Mutational analysis of a nanobody against an Actinomycetes protein

The target is an unannotated protein from an Actinomycetes bacterium, possibly a single domain of it.

Target sequence: MQIPSVVPQATLVSRFPTSDMDLAFVVPEEVSAESVRATILQATPTDQQSGWVAAQVELFDVFRSEQLGLGLKSLAFSLRFQAFDRTLTDEEVTEVRLKIIDAVEQQHRGHLRS

Starting nanobody, numbered sequentially along the chain: QVQLVETGGGSVQAGDSLTLSCAASERISRLYNMGWYRQVPGKEREPVAALRVDDDTTNYADSVEGRFTISRDNAKNTMYLRMSSLKPEDTAVYYCAALRSTGSGSLYDYWGQGTQVTVSS

Predicted starting complex, target first:
């Protein structure tokens, strides 16, 4: 007989290292930071089949400058990923990064600042 | 590499009009954003006007709104800045600039060499 866990799955902490990256997106001024954050989370594999435990996405800077261009802003996000059962490989992290970039471009006309 | 060349600068008196042109070496319909900037010696370059290429949304600095108009002509591959009711404060070097998106989602910026506009009182 299996006894259900009394600890919710969301409170489990992976013992494997995080994979961290920062991404800054140039978007039109009318695009909200929360909509971009939601797009990033939706592009991140968090299901059991992928083995990803958690994705943390935090806006840490909103940059506006005259040199960036009228009607544009830059949104900087700190992204943290980790798997429940392994250390993520560079290939896995790169694949997710590319999916995030594509999703933000398609949904918000957002582009990385070079 | 996108090359941008400004023309149309010169010396005029307050109240006059000028139109600046920016010819691009790449089709302007493929750019993300285009705009005009200006710089007075000893000061930072400031934006004047911008045009978002995909939907033609325009934005202007407060100091020029109502007096300046940005536009483009895709057939001539040229962007324009029509400046009316010029003031001595509009004296500056004017630069054309563009942002181009790569297929990898990154933006790169390109700048012209600048054209002088001088407005005498």
């Amino acid at each position: 007989m299996q006894i259900p866990s009394v600890v919710p799955q969301a409170t489990l902490v992976s013992r494997f290292p995080t994979s961290d990256m920062d991404l800054a997106f140039v978007v039109p001024e009318e695009v909200s930071a929360e909509s971009v954050r939601a797009t990033i989370l939706q592009a991140t594999p968090t299901d059991q089949q992928s083995g990803w435990v958690a994705a943390q996405v935090e806006l840490f800077d909103v940059f506006r400058s005259e040199q960036l261009g009228l009607g544009l802003k830059s949104l900087a996000f700190s992204l943290r990923f980790q798997a429940f059962d392994r250390t993520l490989t560079d290939e896995e992290v790169t694949e997710v990064r590319l999916k995030i970039i594509d999703a933000v471009e398609q949904q918000h006309r957002g582009h990385l600042r070079s | 590499q996108v090359q941008l060349v400004e023309t149309g600068g010169g010396s005029v008196q307050a109240g006059d009009s000028l139109t600046l042109s920016c010819a691009a070496s790449e089709r302007i319909s493929r750019l993300y954003n285009m705009g005009w900037y200006r710089q007075v010696p000893g000061k930072e370059r400031e934006p004047v006007a911008a045009l978002r290429v995909d939907d033609d949304t325009t934005n202007y600095a407060d100091s020029v709104e109502g007096r300046f108009t940005i536009s483009r002509d895709n057939a001539k591959n040229t962007m324009y800045l029509r400046m009316s009711s010029l003031k001595p404060e509009d004296t500056a070097v004017y630069y054309c600039a563009a942002l181009r998106s790569t297929g990898s989602g990154s933006l790169y910026d390109y700048w012209g060499q600048g054209t002088q506009v001088t407005v005498s009182s």

All structures and binding effects described here come from computation rather than experiment.

1. Mutant: S106→F and L107→V; predicted classification: strongly affinity-reducing. In the starting nanobody, CDR3 residue S106 only grazes target L112 and S114. Its neighbor L107 packs against target V26 and H111 and forms main-chain hydrogen bonds with target L112 and S114. The mutant has no reliable binding pose. The shorter, β-branched valine may fill the leucine site poorly, or phenylalanine may crowd the adjacent backbone pairing. The starting design is retained.

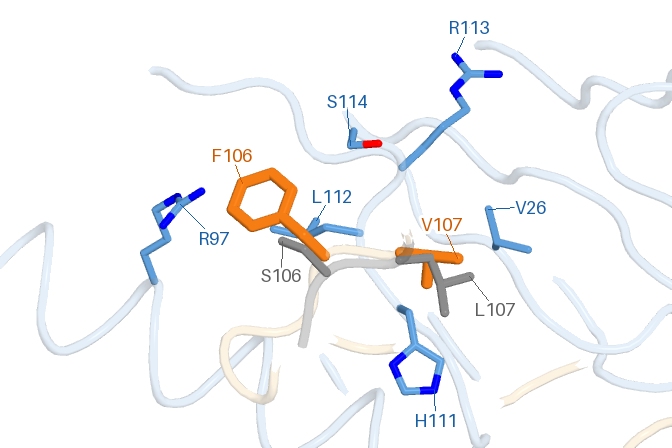
S106→F and L107→V near target V26, H111, L112 and S114, with old side chains in gray, new ones in orange and target residues in blue. Each close-up shows one of several predicted models, with close polar atoms joined by dashes; the text follows the consensus of the predictions, so the two can differ.

2. The model suggests that S29→D with T57→R leaves affinity for the target about where it was. Position 29, in CDR1, makes no stable contact as either serine or aspartate. In CDR2, arginine reaches target E30 and forms a salt bridge where T57 had no lasting contact. This charge pair brings no evident net benefit, perhaps because water competes for it. Neither mutation is kept.

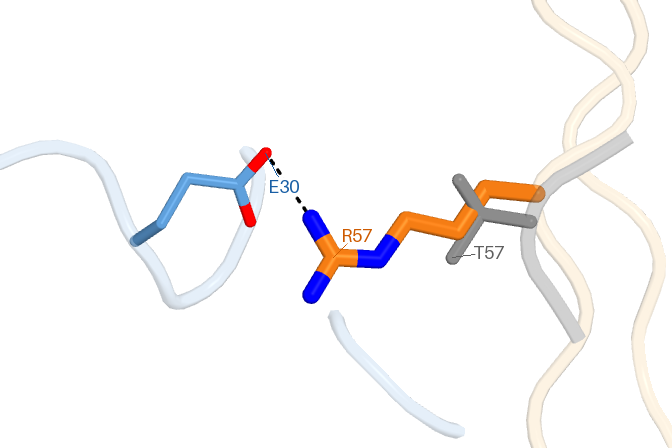
T57→R and target E30.

3. Given Y32→E and S106→W, the variant is expected to fall far short of the best design so far in binding the target. Y32, in CDR1, packs against target L72 and H111 and hydrogen-bonds to the backbone of target R109. Glutamate replaces its ring with a charge beside a hydrophobic residue, while tryptophan adds considerable bulk at the lightly engaged position 106. Either could explain why no dependable pose emerges, and both are discarded.

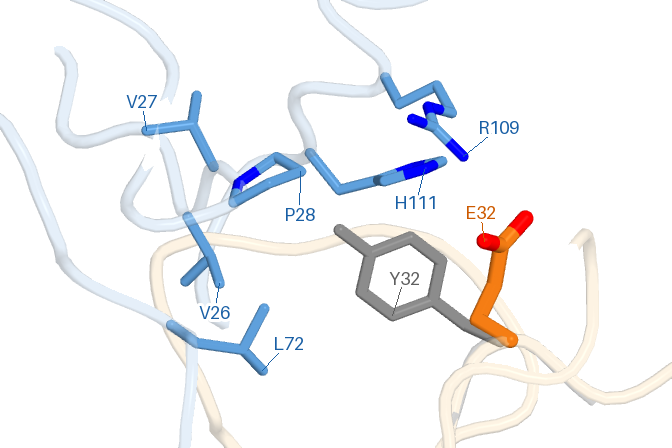
Y32→E laid onto the earlier pose, near target L72, R109 and H111.

4. Note on N33→D with L99→F: predicted binding drops sharply. N33, in CDR1, lies at the edge of contact with target L70 and L72, and L99, in CDR3, brushes target L68, L72 and R113. The model cannot place the mutant with confidence. A carboxylate probably suits these leucines poorly, and a rigid phenyl ring may not fit beside them. The starting design stands.

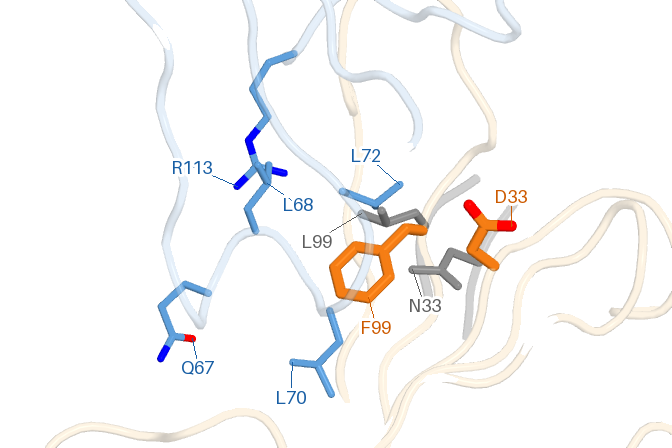
N33→D and L99→F laid onto the earlier pose, near target L68, L70, L72 and R113.

5. Mutant: T57→R and S106→R; predicted classification: affinity-enhancing. R57 again forms a salt bridge with target E30. R106 goes beyond the marginal contacts of serine, packing against target L112 and hydrogen-bonding to the backbone of target R113, despite the nearby positive charge of target R97. Arginine's flexible stem and polar tip plausibly suit this mixed surface. Because T57→R gave no gain in mutant 2, S106→R is the likelier contributor, although it is not tested alone. Both mutations are carried forward.

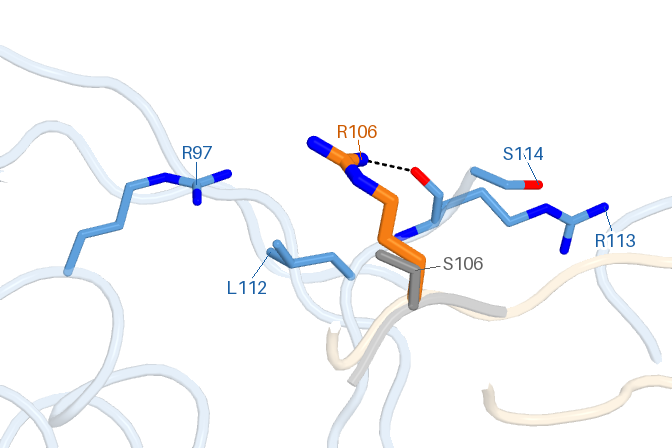
S106→R with target R97, L112, R113 and S114.

6. The model suggests that L107→F with Y108→R leaves affinity for the target much lower than before. In the best design so far, L107 rests on target V26 and H111 while its backbone pairs with the target's C-terminal residues, and the neighboring Y108 packs against target S114. No credible pose remains after the substitutions. Phenylalanine may be too large for the leucine site, and arginine adds positive charge near a target segment that already carries R113. Neither is adopted.

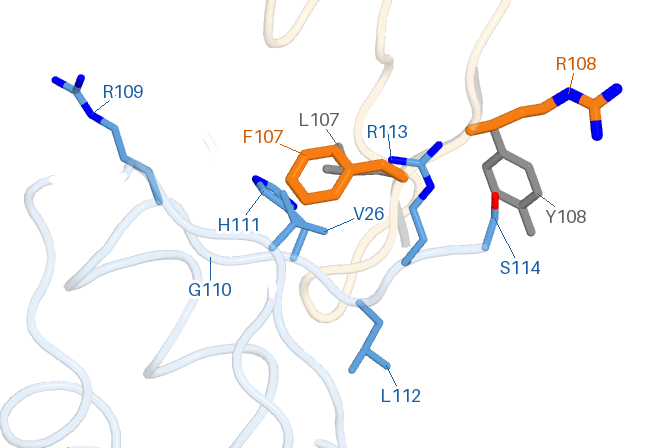
L107→F and Y108→R laid onto the earlier pose, near target V26, H111, R113 and S114.

7. Given Y32→V and L99→R, the variant is expected to bind the target far more weakly than the best design so far. Y32 lies against target L72, R109 and H111, and valine has neither its reach nor its hydroxyl. At position 99, arginine puts a positive charge where leucine lightly touches target L68, L72 and R113. Lost packing and charge repulsion are both plausible reasons that the mutant finds no settled pose. It is set aside.

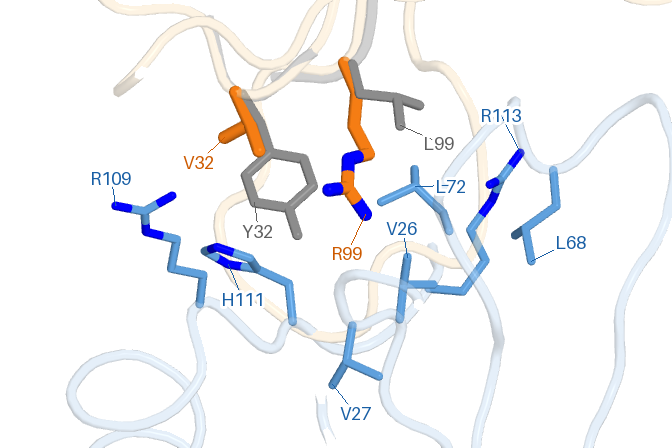
Y32→V and L99→R laid onto the earlier pose, near target L72, R109, H111 and R113.

8. Note on N33→Y with D54→I: predicted binding goes up. Where asparagine made only glancing contact, Y33 packs against target G69 and L72 and hydrogen-bonds to the backbone of target L70. In CDR2, I54 gives up the aspartate's salt bridge with target R109 but still packs against that residue. Nanobody R52 also gains contact with target L72 and a hydrogen bond to the backbone of target G71, while nanobody D55 comes near the like-charged target E30. Fuller coverage of the target loop and L72 appears to outweigh the electrostatic costs, though the mutations cannot be credited separately. Both enter the best design so far.

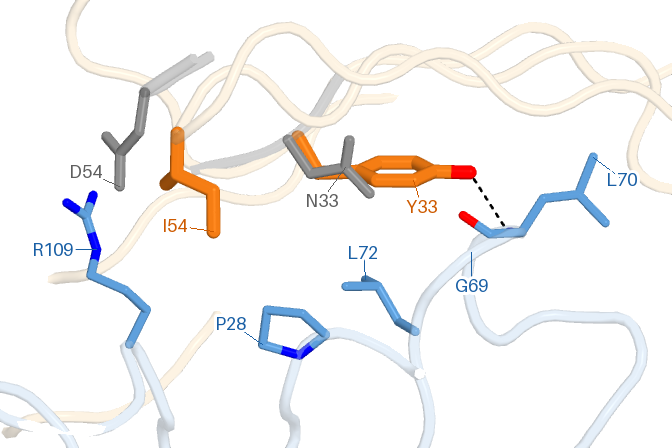
N33→Y and D54→I with target G69, L70, L72 and R109.

9. Mutant: Y32→S and L107→T; predicted classification: strongly affinity-reducing. Small polar side chains replace the tyrosine that covers target L72 and H111 and the leucine that covers target V26 and H111. The model yields no trustworthy complex, consistent with a loss of packing around target H111 from both CDR1 and CDR3. Y32 and L107 stay.

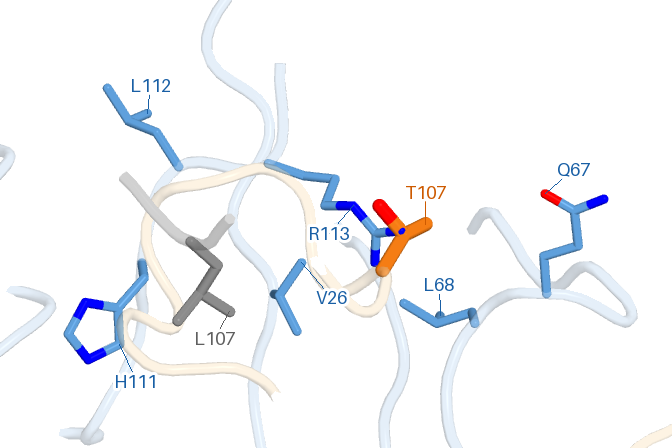
L107→T laid onto the earlier pose, near target V26, H111 and L112.

10. The model suggests that G105→R with R106→Y leaves affinity for the target far lower than before. In CDR3, G105 forms a main-chain hydrogen bond with target L112, and R106 packs against the same residue. The mutant lacks a well-defined pose. A side chain at 105 may obstruct the close approach that glycine permits, and all the mutants with an aromatic residue at 106 share this outcome. The pair is dropped.

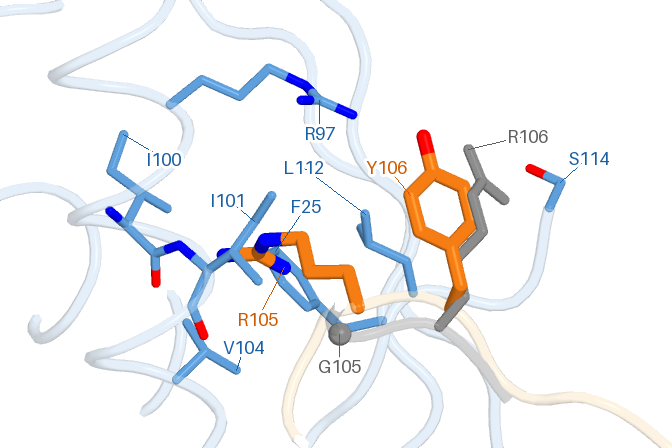
G105→R and R106→Y laid onto the earlier pose, near target R97, I101, L112 and S114.

11. Given Y33→L and L99→V, the variant is expected to trail the best design so far by a wide margin in binding the target. Leucine cannot reproduce the flat ring of Y33 against target G69 and L72, nor offer a hydroxyl to the backbone of target L70. Valine shortens a side chain that only just reaches target L72 and R113. No reliable pose is found, which suggests that hydrophobic character alone is insufficient here. Neither mutation is kept.

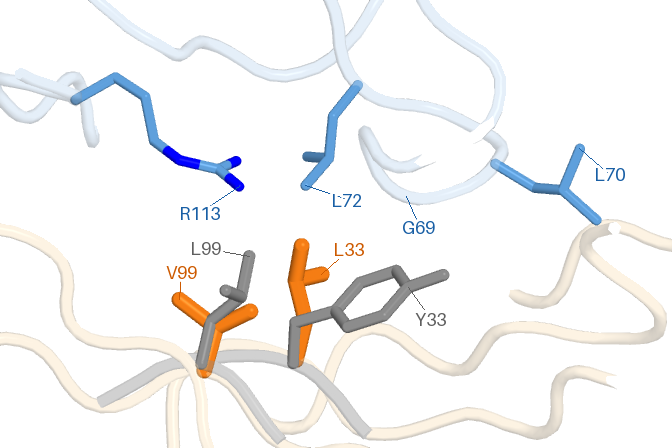
Y33→L and L99→V laid onto the earlier pose, near target G69, L70, L72 and R113.

12. Note on I54→V with G105→D: predicted binding falls steeply. Valine trims the side chain that rests on target R109, and aspartate replaces the glycine whose backbone bonds to target L112. The mutant's position on the target is unresolved. The glycine substitution is the more drastic change, and since mutants with either charge at 105 fare badly, limited space or backbone strain is a reasonable inference. The best design so far is unchanged.

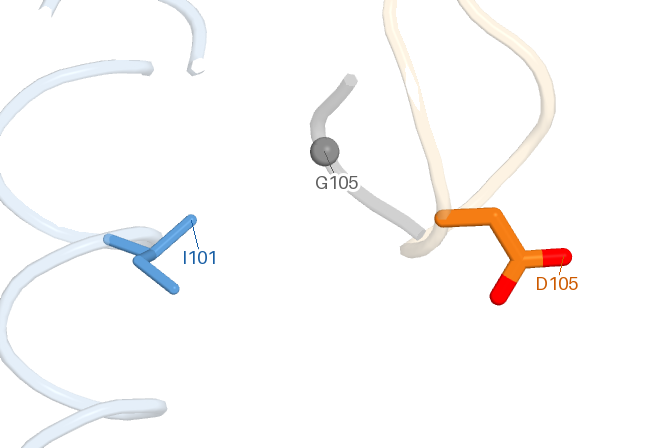
G105→D laid onto the earlier pose, near target I101.

13. Mutant: Y33→R and S101→P; predicted classification: strongly affinity-reducing. The nanobody adopts a different pose. R33 hydrogen-bonds to the backbone of target Q67, in place of the tyrosine's contacts with target G69, L70 and L72. In CDR3, S101 packs against and hydrogen-bonds to target H111, whereas proline only skims target R113. Losing the ring or constraining the loop could each drive the shift. Both mutations are discarded.

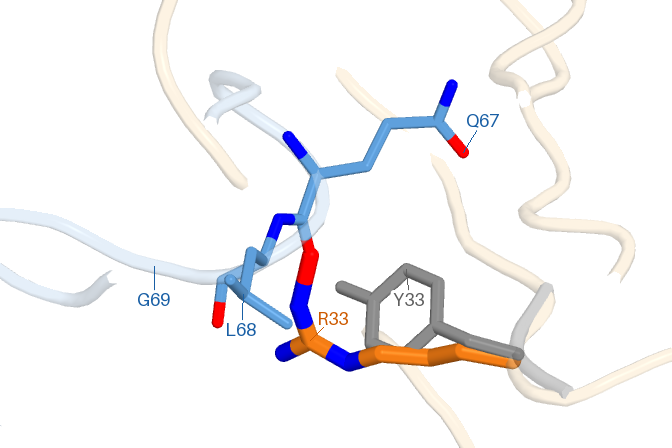
Y33→R with target Q67, L68 and G69, with the old nanobody laid onto the new pose.

14. The model suggests that N59→L with Y108→D leaves affinity for the target higher than before. Position 59, in CDR2, packs against target L70 in both designs, and leucine is the more natural partner for that nonpolar side chain. Position 108 has no stable contact at this stage as either residue. Elsewhere, nanobody Y32 and R52 lose their packing against target L72, and nanobody D55 no longer sits near target E30. A better hydrophobic match and reduced repulsion may contribute, but the contacts do not clearly explain the gain. Both mutations are carried forward.

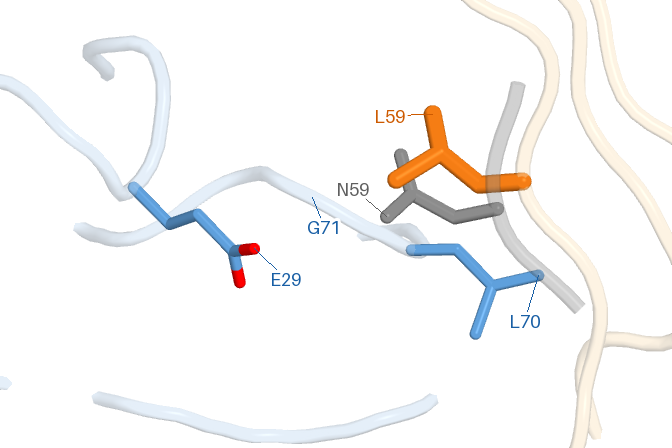
N59→L with target E29, L70 and G71.

15. Given Y32→F and R57→M, the variant is expected to fall well short of the best design so far in binding the target. F32 packs against target L72 and H111, but loses the tyrosine's packing on target R109 and its hydrogen bond to that residue's backbone. M57 makes only slight contact with target E30, and the salt bridge disappears. Since adding that bridge made little difference in mutant 2, the missing hydroxyl may matter more, though both could contribute. Y32 and R57 are retained.

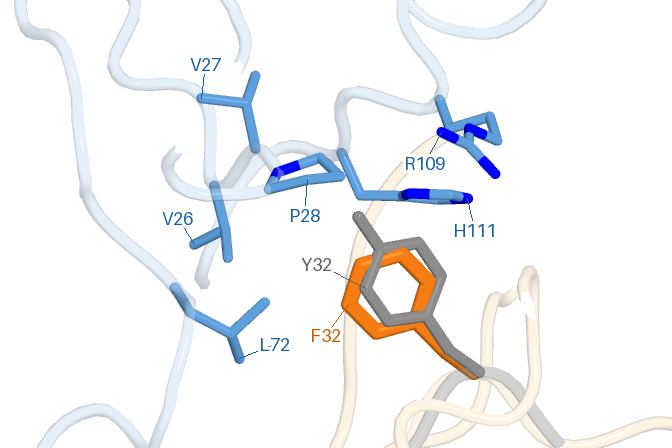
Y32→F with target L72, R109 and H111.

16. Note on Y33→M with L107→E: predicted binding goes down markedly. Methionine removes the ring and hydroxyl that engage target G69, L70 and L72. Glutamate introduces a charge where leucine packs against target V26 and H111, and burying it would probably be costly. With both sites altered, no convincing pose forms, and the mutant is not pursued.

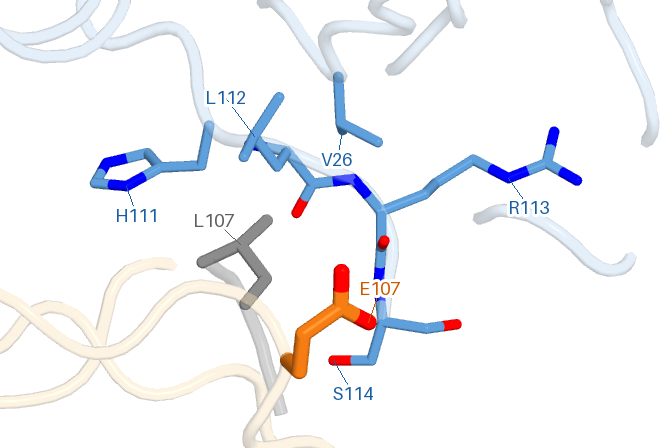
L107→E laid onto the earlier pose, near target V26, H111 and L112.

17. Mutant: Y33→V and D108→Y; predicted classification: strongly affinity-reducing. The model again gives no dependable pose. D108 has no steady contact to lose, and tyrosine occupied this position in earlier designs with defined poses. The likelier cause is therefore valine at 33, which is short and cannot match the tyrosine's packing on target G69 and L72 or its bond to target L70. Neither change is adopted.

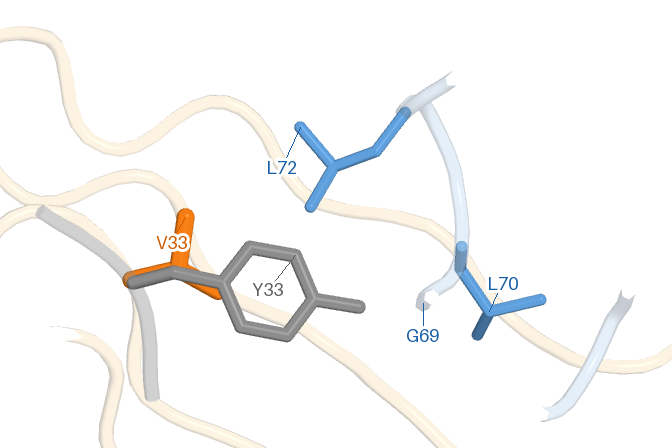
Y33→V laid onto the earlier pose, near target G69, L70 and L72.

18. The model suggests that L99→M with S101→V leaves affinity for the target higher than before. M99 packs against target L72, which leucine barely reached. Its long, unbranched chain may adapt to this site better than the phenylalanine, arginine or valine tried earlier. V101 gives up the serine's hydrogen bond to target H111 but keeps the packing. Further along CDR3, the G105 backbone switches its hydrogen bond from target L112 to H111, L107 regains main-chain pairing with target S114, and nanobody D109 forms a salt bridge with target R113. The gain may reflect a better seating of the whole loop, and both mutations are kept.

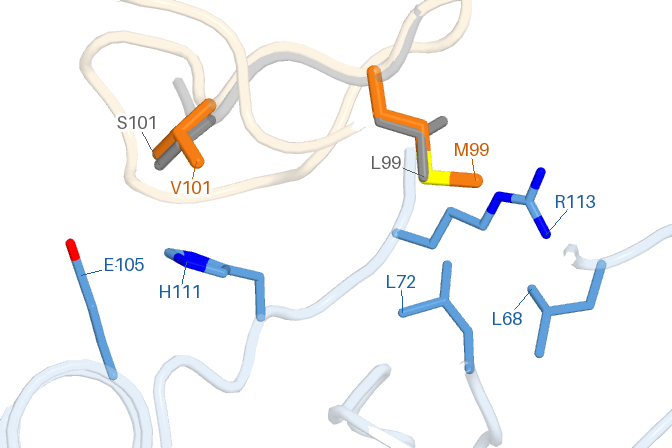
L99→M and S101→V with target L68, L72, H111 and R113.

Mutant 18 is the best design overall, with a confidently modelled interface and far better predicted binding than the starting nanobody. It carries N33→Y, D54→I, T57→R, N59→L, L99→M, S101→V, S106→R and Y108→D.

Final sequence: QVQLVETGGGSVQAGDSLTLSCAASERISRLYYMGWYRQVPGKEREPVAALRVIDDRTLYADSVEGRFTISRDNAKNTMYLRMSSLKPEDTAVYYCAAMRVTGSGRLDDYWGQGTQVTVSS

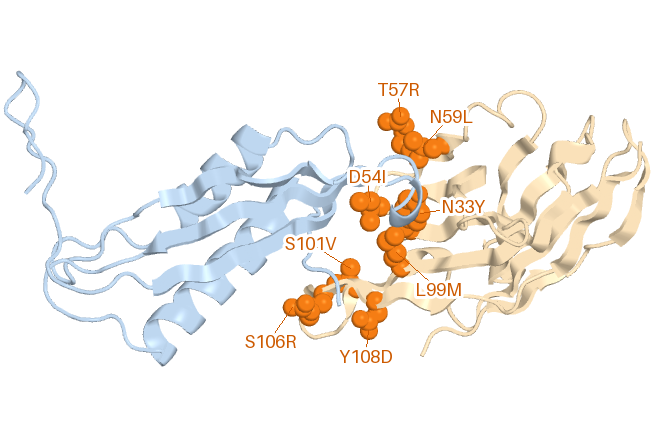
The final complex, with the target in pale blue, the nanobody in pale orange and side chains that differ from the start as orange spheres.

Because every mutant combines two changes, preferences at single positions remain inferences. At the target's C-terminal segment, R109 to S114, the predictions favor CDR3 backbone hydrogen bonding, with glycine at nanobody position 105, a flexible arginine at 106 and leucine at 107 against target V26 and H111. Nanobody Y32 supplies a ring and a hydrogen bond to this segment, I54 and V101 add nonpolar packing, and D108 and D109 engage target S114 and R113, respectively.

Around target G69 to L72, the predictions favor tyrosine at nanobody position 33 and hydrophobic side chains such as L59 and M99, supported by P47 and A50 against target L70. Nanobody R52 and R57 complement target E30, although a salt bridge alone does not ensure a predicted gain. The changes they disfavor are replacing Y32, Y33, G105 or L107, placing an aromatic residue at 106 or proline at 101, and introducing charges against the target's leucine-rich patch.